Biochemist: The target is an Enterobacterales mannose-6-phosphate isomerase-like protein of the cupin superfamily.

Target sequence: MNTGSLAKIALELPEVWQSLILGKVGGANIKLIKMGGPGIPDESHADFDELLVVIEGEMALIVDGQAVILKAGDFYLIPKGASHRVPPGSHGTLLLIDRA

Starting antibody Fv, numbered sequentially along each chain: VH: QVQLVQSGAEVKKPGASVKVSCKASGYTFTDYDMHWVRQAPGQGLEWMGTIIRSNGKANYAQKFQGRVSMTRDTSTSTVYMELSSLRYEDTAVYYCARFESERRDPDTGKIVIDPEYWGQGTLVTVSS VL: QSVLTQPASVSGSPGQSITISCTGTSSDDGYFLEMSWYQQHPGKAPKLMIYEVSKRPSGVSSRFSGSKSGNTASLTISGLQAEDEADYYCFSYTVKYGAVFGGGTKLTVL

Modelled complex:
């Protein structure tokens, strides 16, 4: 199916922070994530940028030591190489776009 | 064995600059952020800034923006903190520190916790 | 003048429990994402006791615990001992001001 509600699909995901690939566009993966209370440890991606878009709820994020809160409709483009982590307390629906 | 060894104590006049060094050993230098924290006599801890591991650039506390510079030299595994336009209230012990970090190991996917380490501190005295 | 406010001092007797608070301002300026607690004995570098609100580093006694409710985090020390007499600092990342230490709390064991 080529259409759906991101928020409704995310509610049905079995695990928080486990991505579902919705599809690919021009070599980019389009991923859907249900955000949850536990955080994500520090990571970085040497080879690609990563676009985070909050669809519903709120995401807490620390990128290269800078704390930020993303609300529904907000985005953050994480440049390749940047260190990032998700503190506990995020909730809602996240759309993630990265390289395949 | 991880060590952070700082340069020796300094006495400076108001308006001067000071540059404190911190040499790291015993670990992969560029895998960790490096923080600078100071403590004036009888006062609390004050975060000054962080050298970011991914690019060597620094985030500074707003209080010091414009008069602090933090740099690193990966060839010598050394970080530097330079504070300019010194005032009497800049008299403090200056620490470099590697904070404890929780990260995902890219090879195993497991969570790794790396312990903190602090330098021995460098006393900078600003007096006329 | 820290955006993270701690009491200047607390005291307790050996064997008691004590709690040290750390409160961000109610405005967006003092909103914080994580919380760490540092212990500092005189003349020594700080030592991490709690990170990510409630986690203990290896080697830290289970007598130390952390929690958060709303805009206030708390460090609790149970079974208070003489060696717990020290200064205690909260530390976090704030949205507006970046990383910040609280003003510190002197714990006296009487």
């Amino acid at each position: 199916m080529n259409t759906g509600s991101l928020a409704k699909i995310a509610l049905e995901l079995p695990e928080v922070w486990q991505s579902l690939i919705l599809g690919k566009v021009g070599g980019a993966n389009i991923k859907l994530i249900k955000m949850g209370g536990p955080g994500i440890p520090d990571e970085s991606h040497a080879d690609f940028d990563e676009l985070l878009v909050v669809i519903e709820g709120e995401m807490a994020l620390i990128v290269d030591g800078q704390a930020v809160i993303l609300k529904a409709g907000d985005f953050y483009l994480i440049p390749k190489g940047a260190s990032h982590r998700v503190p506990p307390g995020s909730h809602g629906t996240l759309l993630l776009i990265d390289r395949a | 064995q991880v060590q952070l060894v700082q340069s020796g104590a300094e006495v400076k006049k108001p308006g001067a600059s000071v540059k404190v060094s911190c040499k790291a050993s015993g670990y992969t230098f560029t895998d960790y952020d490096m923080h600078w924290v100071r403590q004036a006599p009888g006062q609390g801890l004050e975060w000054m800034g962080t050298i970011i591991r991914s690019n060597g650039k620094a985030n500074y506390a707003q209080k010091f923006q414009g008069r602090v510079s933090m740099t690193r030299d990966t060839s010598t595994s050394t970080v530097y903190m330079e504070l300019s336009s010194l005032r009497y209230e800049d008299t403090a012990v200056y620490y470099c520190a590697r904070f404890e970090s929780e990260r995902r190991d890219p090879d195993t996917g497991k969570i790794v916790i790396d312990p903190e380490y602090w330098g021995q501190g460098t006393l900078v005295t600003v007096s006329s | 003048q820290s955006v993270l406010t701690q009491p200047a001092s607390v005291s307790g007797s050996p064997g008691q429990s004590i709690t040290i608070s750390c409160t961000g301002t109610s405005s967006d300026d003092g909103y914080f994402l994580e919380m760490s607690w540092y212990q500092q004995h005189p003349g020594k570098a700080p030592k991490l006791m709690i990170y990510e609100v409630s986690k203990r580093p290896s080697g830290v006694s289970s007598r130390f615990s952390g929690s958060k409710s709303g805009n206030t985090a708390s460090l609790t020390i149970s079974g208070l001992q003489a060696e717990d007499e020290a200064d205690y600092y909260c530390f976090s990342y704030t949205v507006k001001y970046g990383a910040v230490f609280g003003g510190g709390t002197k714990l006296t064991v009487l």

Structural biologist: All structures and outcomes here are computed, and none has been tested experimentally.

Biochemist: Can a design with VH serine 54 to isoleucine, VL tyrosine 31 to glutamate and VL leucine 33 to phenylalanine out-bind the starting antibody?

Structural biologist: No, it is predicted to fall far short. Originally, VH Ser54 hydrogen-bonds to target Asp64, while VL Tyr31 and Leu33 rest on a hydrophobic patch around target Ile69. Isoleucine cannot make that side-chain bond, but the variant has no reliable docking arrangement, so the cause stays open.

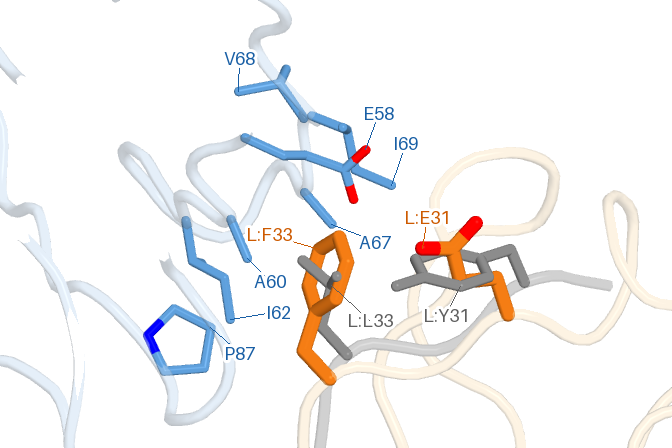
VL leucine 33 to phenylalanine and tyrosine 31 to glutamate near target Ala67 and Ile69, with old side chains gray, new ones orange and target residues blue. Throughout, dashed lines are the polar contacts of just the one model drawn; the discussion ignores those that don't recur across predictions.

Biochemist: Is it true that VH serine 101 to arginine would leave binding unaffected?

Structural biologist: No, predicted binding rises, making this the incumbent. The CDR-H3 serine had no stable contact, whereas arginine forms a salt bridge with target Asp42. That pairing apparently outweighs VH Arg104 losing its bonds to target Asp42 and Glu43.

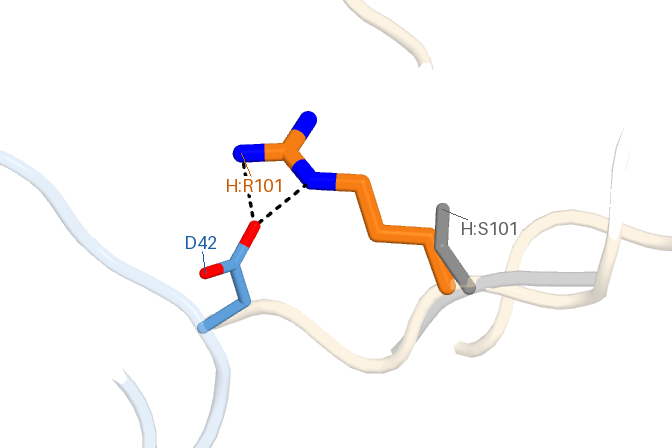
VH serine 101 to arginine, with target Asp42.

Biochemist: Is the effect of VL glutamate 34 to glutamine on affinity positive, negative or null?

Structural biologist: Positive in the prediction, so it is carried forward. This CDR-L1 position trades a salt bridge to target Arg85, and packing on target Ile62 and Pro87, for a hydrogen bond to Arg85. The contacts don't readily explain the gain, but suggest the charge is dispensable.

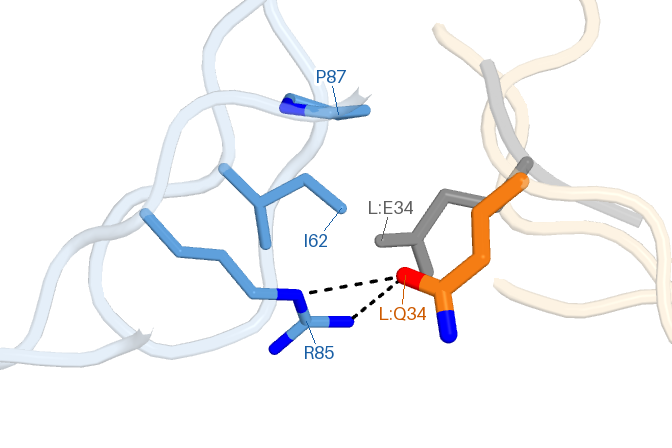
VL glutamate 34 to glutamine, with target Ile62, Arg85 and Pro87.

Biochemist: Can VH asparagine 59 to histidine, with VL tyrosine 31 to glutamate and leucine 33 to phenylalanine, beat the incumbent?

Structural biologist: No, its modelled binding is far weaker. VH His59 bonds to target Gln66 instead of the Asp64 backbone. VL Phe33 touches more of the hydrophobic patch, and Glu31 still meets target Ile69. Both VL edits have now appeared in two large losses; crowding or a charge against nonpolar surface could be responsible, though neither is isolated.

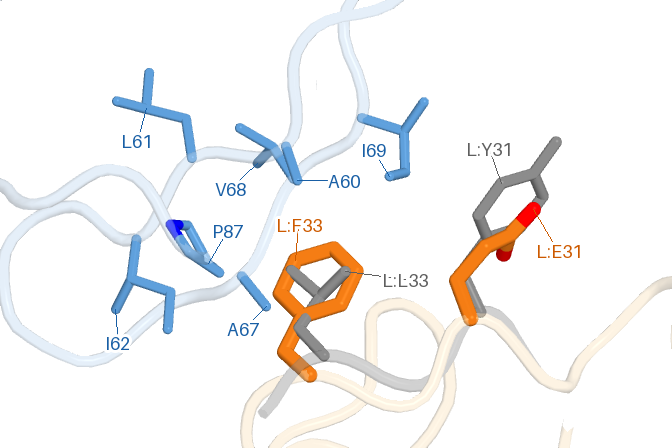
VL leucine 33 to phenylalanine and tyrosine 31 to glutamate, with target Ile62, Ala67, Ile69 and Pro87.

Biochemist: Would VL valine 53 to tyrosine leave binding unchanged?

Structural biologist: Yes, essentially, by prediction. The ring reaches from CDR-L2 to target Pro88, where valine had no lasting contact. Aromatic rings suit proline, but this contact alone doesn't displace the incumbent.

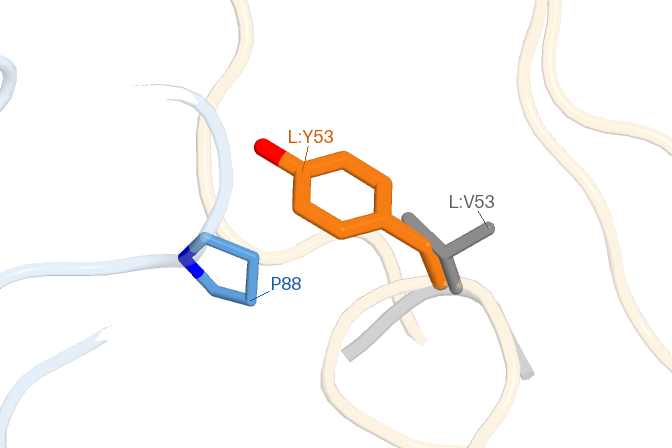
VL valine 53 to tyrosine, with target Pro88.

Biochemist: Is VL leucine 33 to valine positive, negative or null?

Structural biologist: Null, as computed, so leucine stays. Valine keeps the contacts with target Ala60, Ala67, Ile69 and Pro87 and adds Ile62, while VL Gln34 loses its hydrogen bond. The patch seems to accept either branched aliphatic side chain.

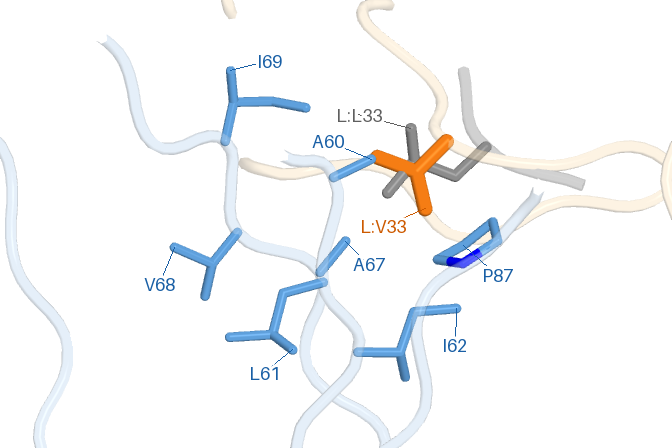
VL leucine 33 to valine, with target Ala60, Ile62, Ala67, Ile69 and Pro87.

Biochemist: Can VH asparagine 59 to tryptophan, VH arginine 101 to serine and VL leucine 33 to glycine together out-bind the incumbent?

Structural biologist: No, predicted binding is much worse, with no trustworthy pose. The edits replace a small hydrogen-bonding amide with a bulky ring, remove a salt bridge to target Asp42 and strip a side chain from the hydrophobic patch. Any could contribute.

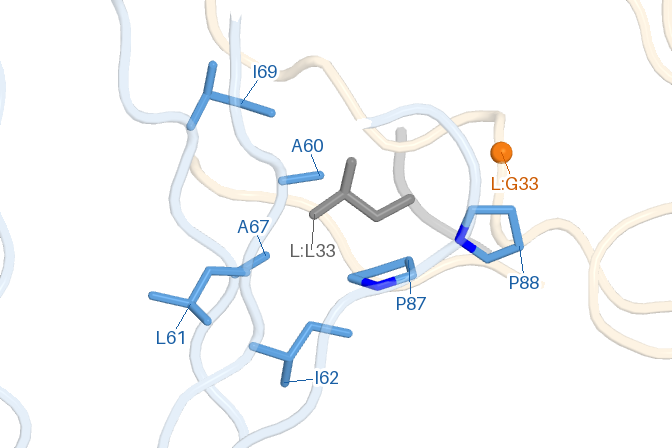
VL leucine 33 to glycine, overlaid on the incumbent's pose, with target Ala60, Ala67, Ile69 and Pro87.

Biochemist: Is it true that VH asparagine 59 to glycine, VH arginine 101 to serine and VL tyrosine 31 to leucine would make no difference?

Structural biologist: No, expected binding drops sharply, and the placement is uncertain. Gone are the side chains that bonded to target Asp64's backbone and Asp42, and the ring against Ile69. Serine 101 was tolerated in the starting antibody, so the other edits probably contribute.

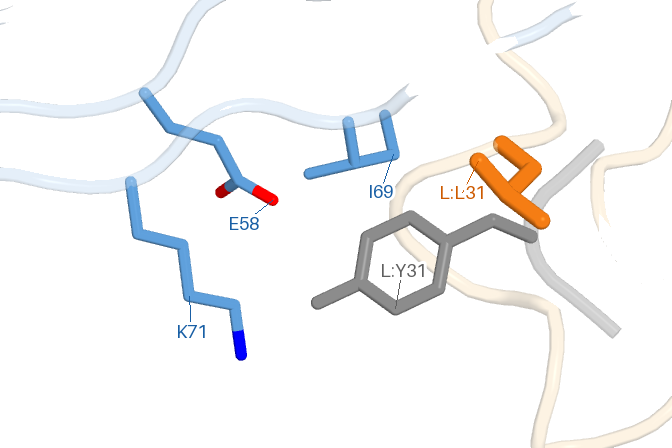
VL tyrosine 31 to leucine, with target Glu58, Ile69 and Lys71.

Biochemist: What is the effect of VL glutamate 52 to histidine, threonine 94 to leucine and valine 95 to isoleucine?

Structural biologist: Negative, in the model. VL His52 exchanges packing on target Pro88 for a hydrogen bond to Arg85. In CDR-L3, position 94 only grazes target Ala67 either way, while Ile95 keeps Ala67 and shifts from Val68 to Ile69. VL Leu33 loses target Ala60 and Ile69, so the added bulk may disturb existing packing.

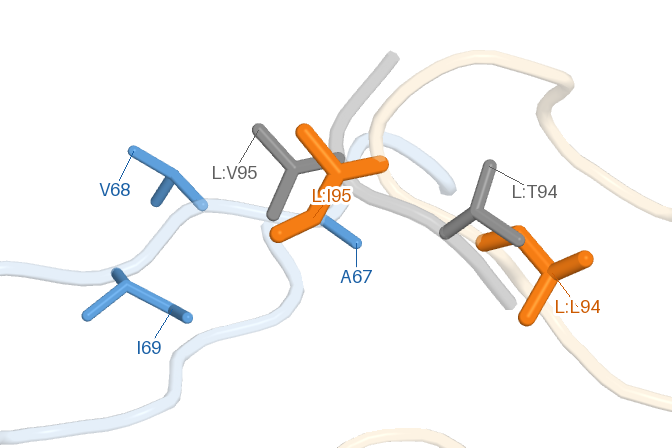
VL valine 95 to isoleucine and threonine 94 to leucine, with target Ala67, Val68 and Ile69.

Biochemist: Can VL glutamine 34 to aspartate, valine 53 to tyrosine and valine 95 to threonine outdo the incumbent?

Structural biologist: Yes, they are predicted to, and all are kept. VL Asp34 replaces the hydrogen bond to target Arg85 with a salt bridge and touches Pro87. VL Tyr53 reaches target Pro88, and Thr95 preserves valine's contacts with target Ala67 and Val68. Tyrosine alone tied earlier, which points toward the other edits or the combination.

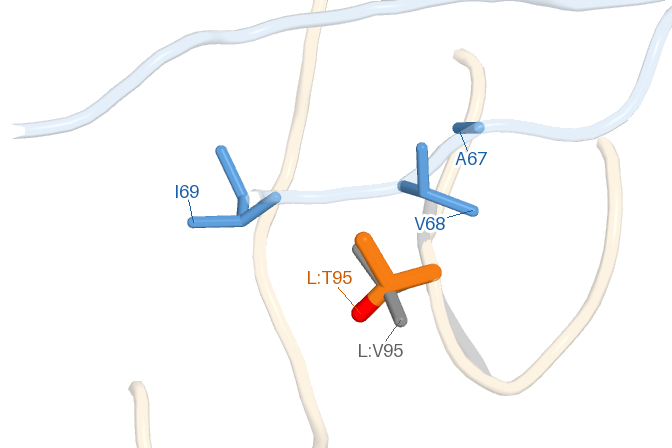
VL valine 95 to threonine, with target Ala67, Val68 and Ile69.

Biochemist: Would binding be unaffected by VH isoleucine 52 to valine?

Structural biologist: Yes, predicted binding is about the same, and isoleucine stays. Both lie against target Asp64 from CDR-H2, so the extra carbon seems unimportant.

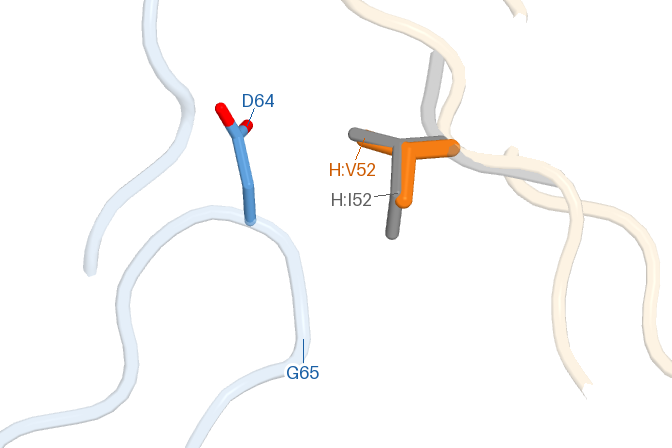
VH isoleucine 52 to valine, with target Asp64 and Gly65.

Biochemist: Does VH glutamate 102 to tyrosine raise affinity, lower it or do neither?

Structural biologist: Neither, as modelled, so glutamate remains. Tyrosine adds contact with target Pro41 and keeps the hydrogen bond to Asp42. That bond joins two backbones, which may explain the tolerance.

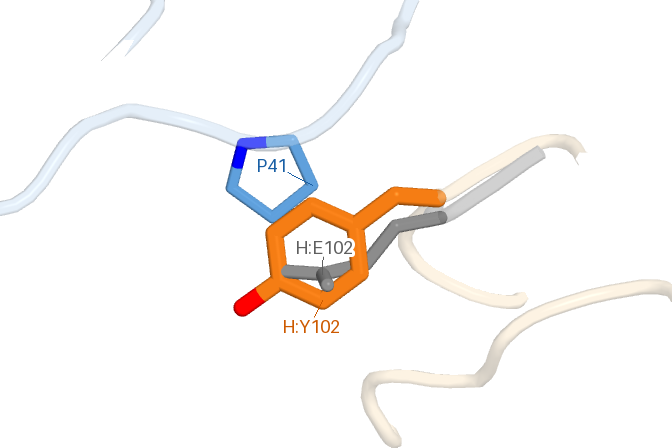
VH glutamate 102 to tyrosine, with target Pro41.

Biochemist: Can VL glycine 30 to valine, glutamate 52 to glutamine and alanine 99 to serine out-bind the incumbent?

Structural biologist: Yes, by prediction, and this becomes the incumbent. VL Gln52 meets target Pro88 as glutamate did, without the charge. Positions 30 and 99 have no persistent target contact before or after. VH Arg53 gains packing on target Ser83, and VH Glu102 on Pro41, so the benefit may be indirect, with no single edit clearly responsible.

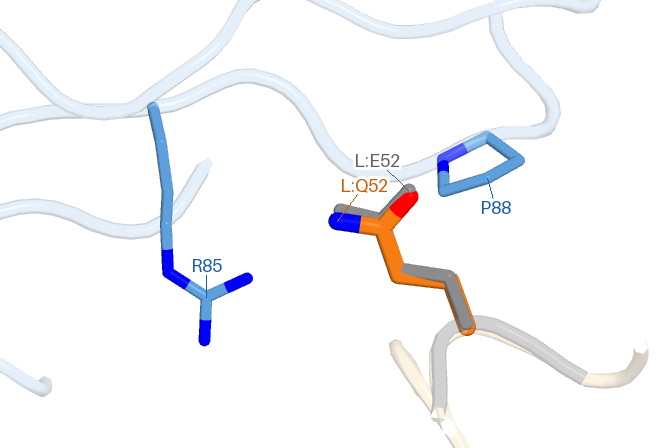
VL glutamate 52 to glutamine, with target Arg85 and Pro88.

Biochemist: Is it true that VH isoleucine 52 to threonine, VH isoleucine 111 to leucine and VL tyrosine 31 to leucine would leave binding as it is?

Structural biologist: No, computed binding drops. The VH positions still touch target Asp64 and Pro41, respectively. VL Leu31 keeps target Ile69 but cannot make tyrosine's hydrogen bond to Lys71, and VL Thr95 loses target Val68. The missing hydroxyl is a plausible cause, though untested alone.

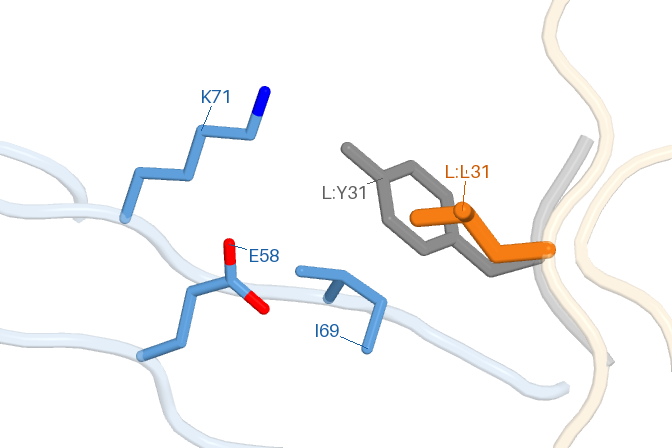
VL tyrosine 31 to leucine, with target Glu58, Ile69 and Lys71.

Biochemist: Are VL aspartate 34 to glutamate, glutamine 52 to glutamate and threonine 95 to valine together positive, negative or null?

Structural biologist: Negative, the prediction says. These starting residues keep the same contacts, including the salt bridge to target Arg85, although VL Tyr53 loses target Pro88. Contacts explain little here; side-chain length and charge may matter.

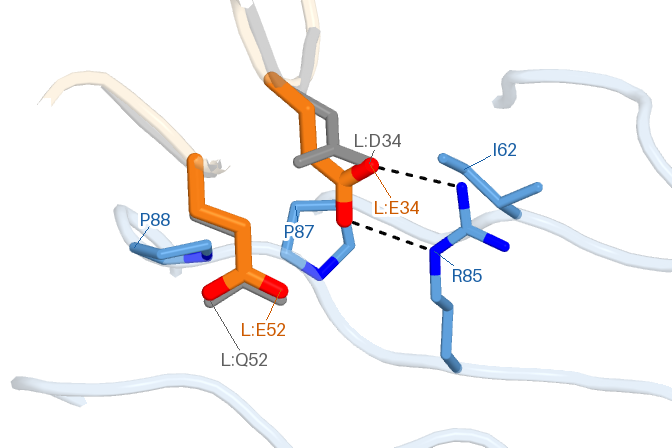
VL aspartate 34 to glutamate and glutamine 52 to glutamate, with target Ile62, Arg85, Pro87 and Pro88.

Biochemist: Which design is best overall?

Structural biologist: The one carrying VH Arg101 and VL Val30, Asp34, Gln52, Tyr53, Thr95 and Ser99. Its interface is confidently modelled, and its predicted binding far exceeds the starting antibody's.

Its sequence is: VH: QVQLVQSGAEVKKPGASVKVSCKASGYTFTDYDMHWVRQAPGQGLEWMGTIIRSNGKANYAQKFQGRVSMTRDTSTSTVYMELSSLRYEDTAVYYCARFERERRDPDTGKIVIDPEYWGQGTLVTVSS VL: QSVLTQPASVSGSPGQSITISCTGTSSDDVYFLDMSWYQQHPGKAPKLMIYQYSKRPSGVSSRFSGSKSGNTASLTISGLQAEDEADYYCFSYTTKYGSVFGGGTKLTVL

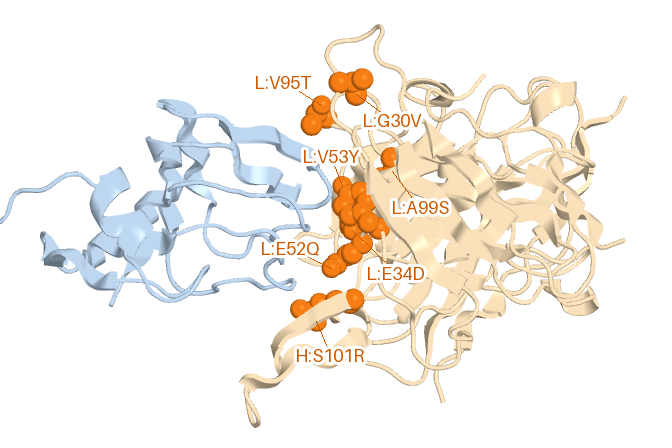
The whole final complex, target pale blue and binder pale orange, with side chains that differ from the start as orange spheres.

Biochemist: What does this target want from a binder?

Structural biologist: On VH, the predictions favor arginines at 53 and 101 facing target Asp42, and small hydrogen-bonding residues, Ser54 and Asn59, at target Asp64 and Gln66. On VL, they favor leucine or valine at 33 on the hydrophobic patch, Tyr31 spanning target Ile69 and Lys71, and aspartate or glutamine over glutamate at 34, facing target Arg85. The best design also sets VL Gln52 and Tyr53 against target Pro88, and compact Thr95 against Ala67 and Val68.

They disfavor replacing VL Tyr31 or VH Asn59, putting phenylalanine or glycine at VL 33, and enlarging VL 94 and 95, though that evidence comes entirely from combined edits. An extra ring against a target proline, by itself, brings no predicted gain.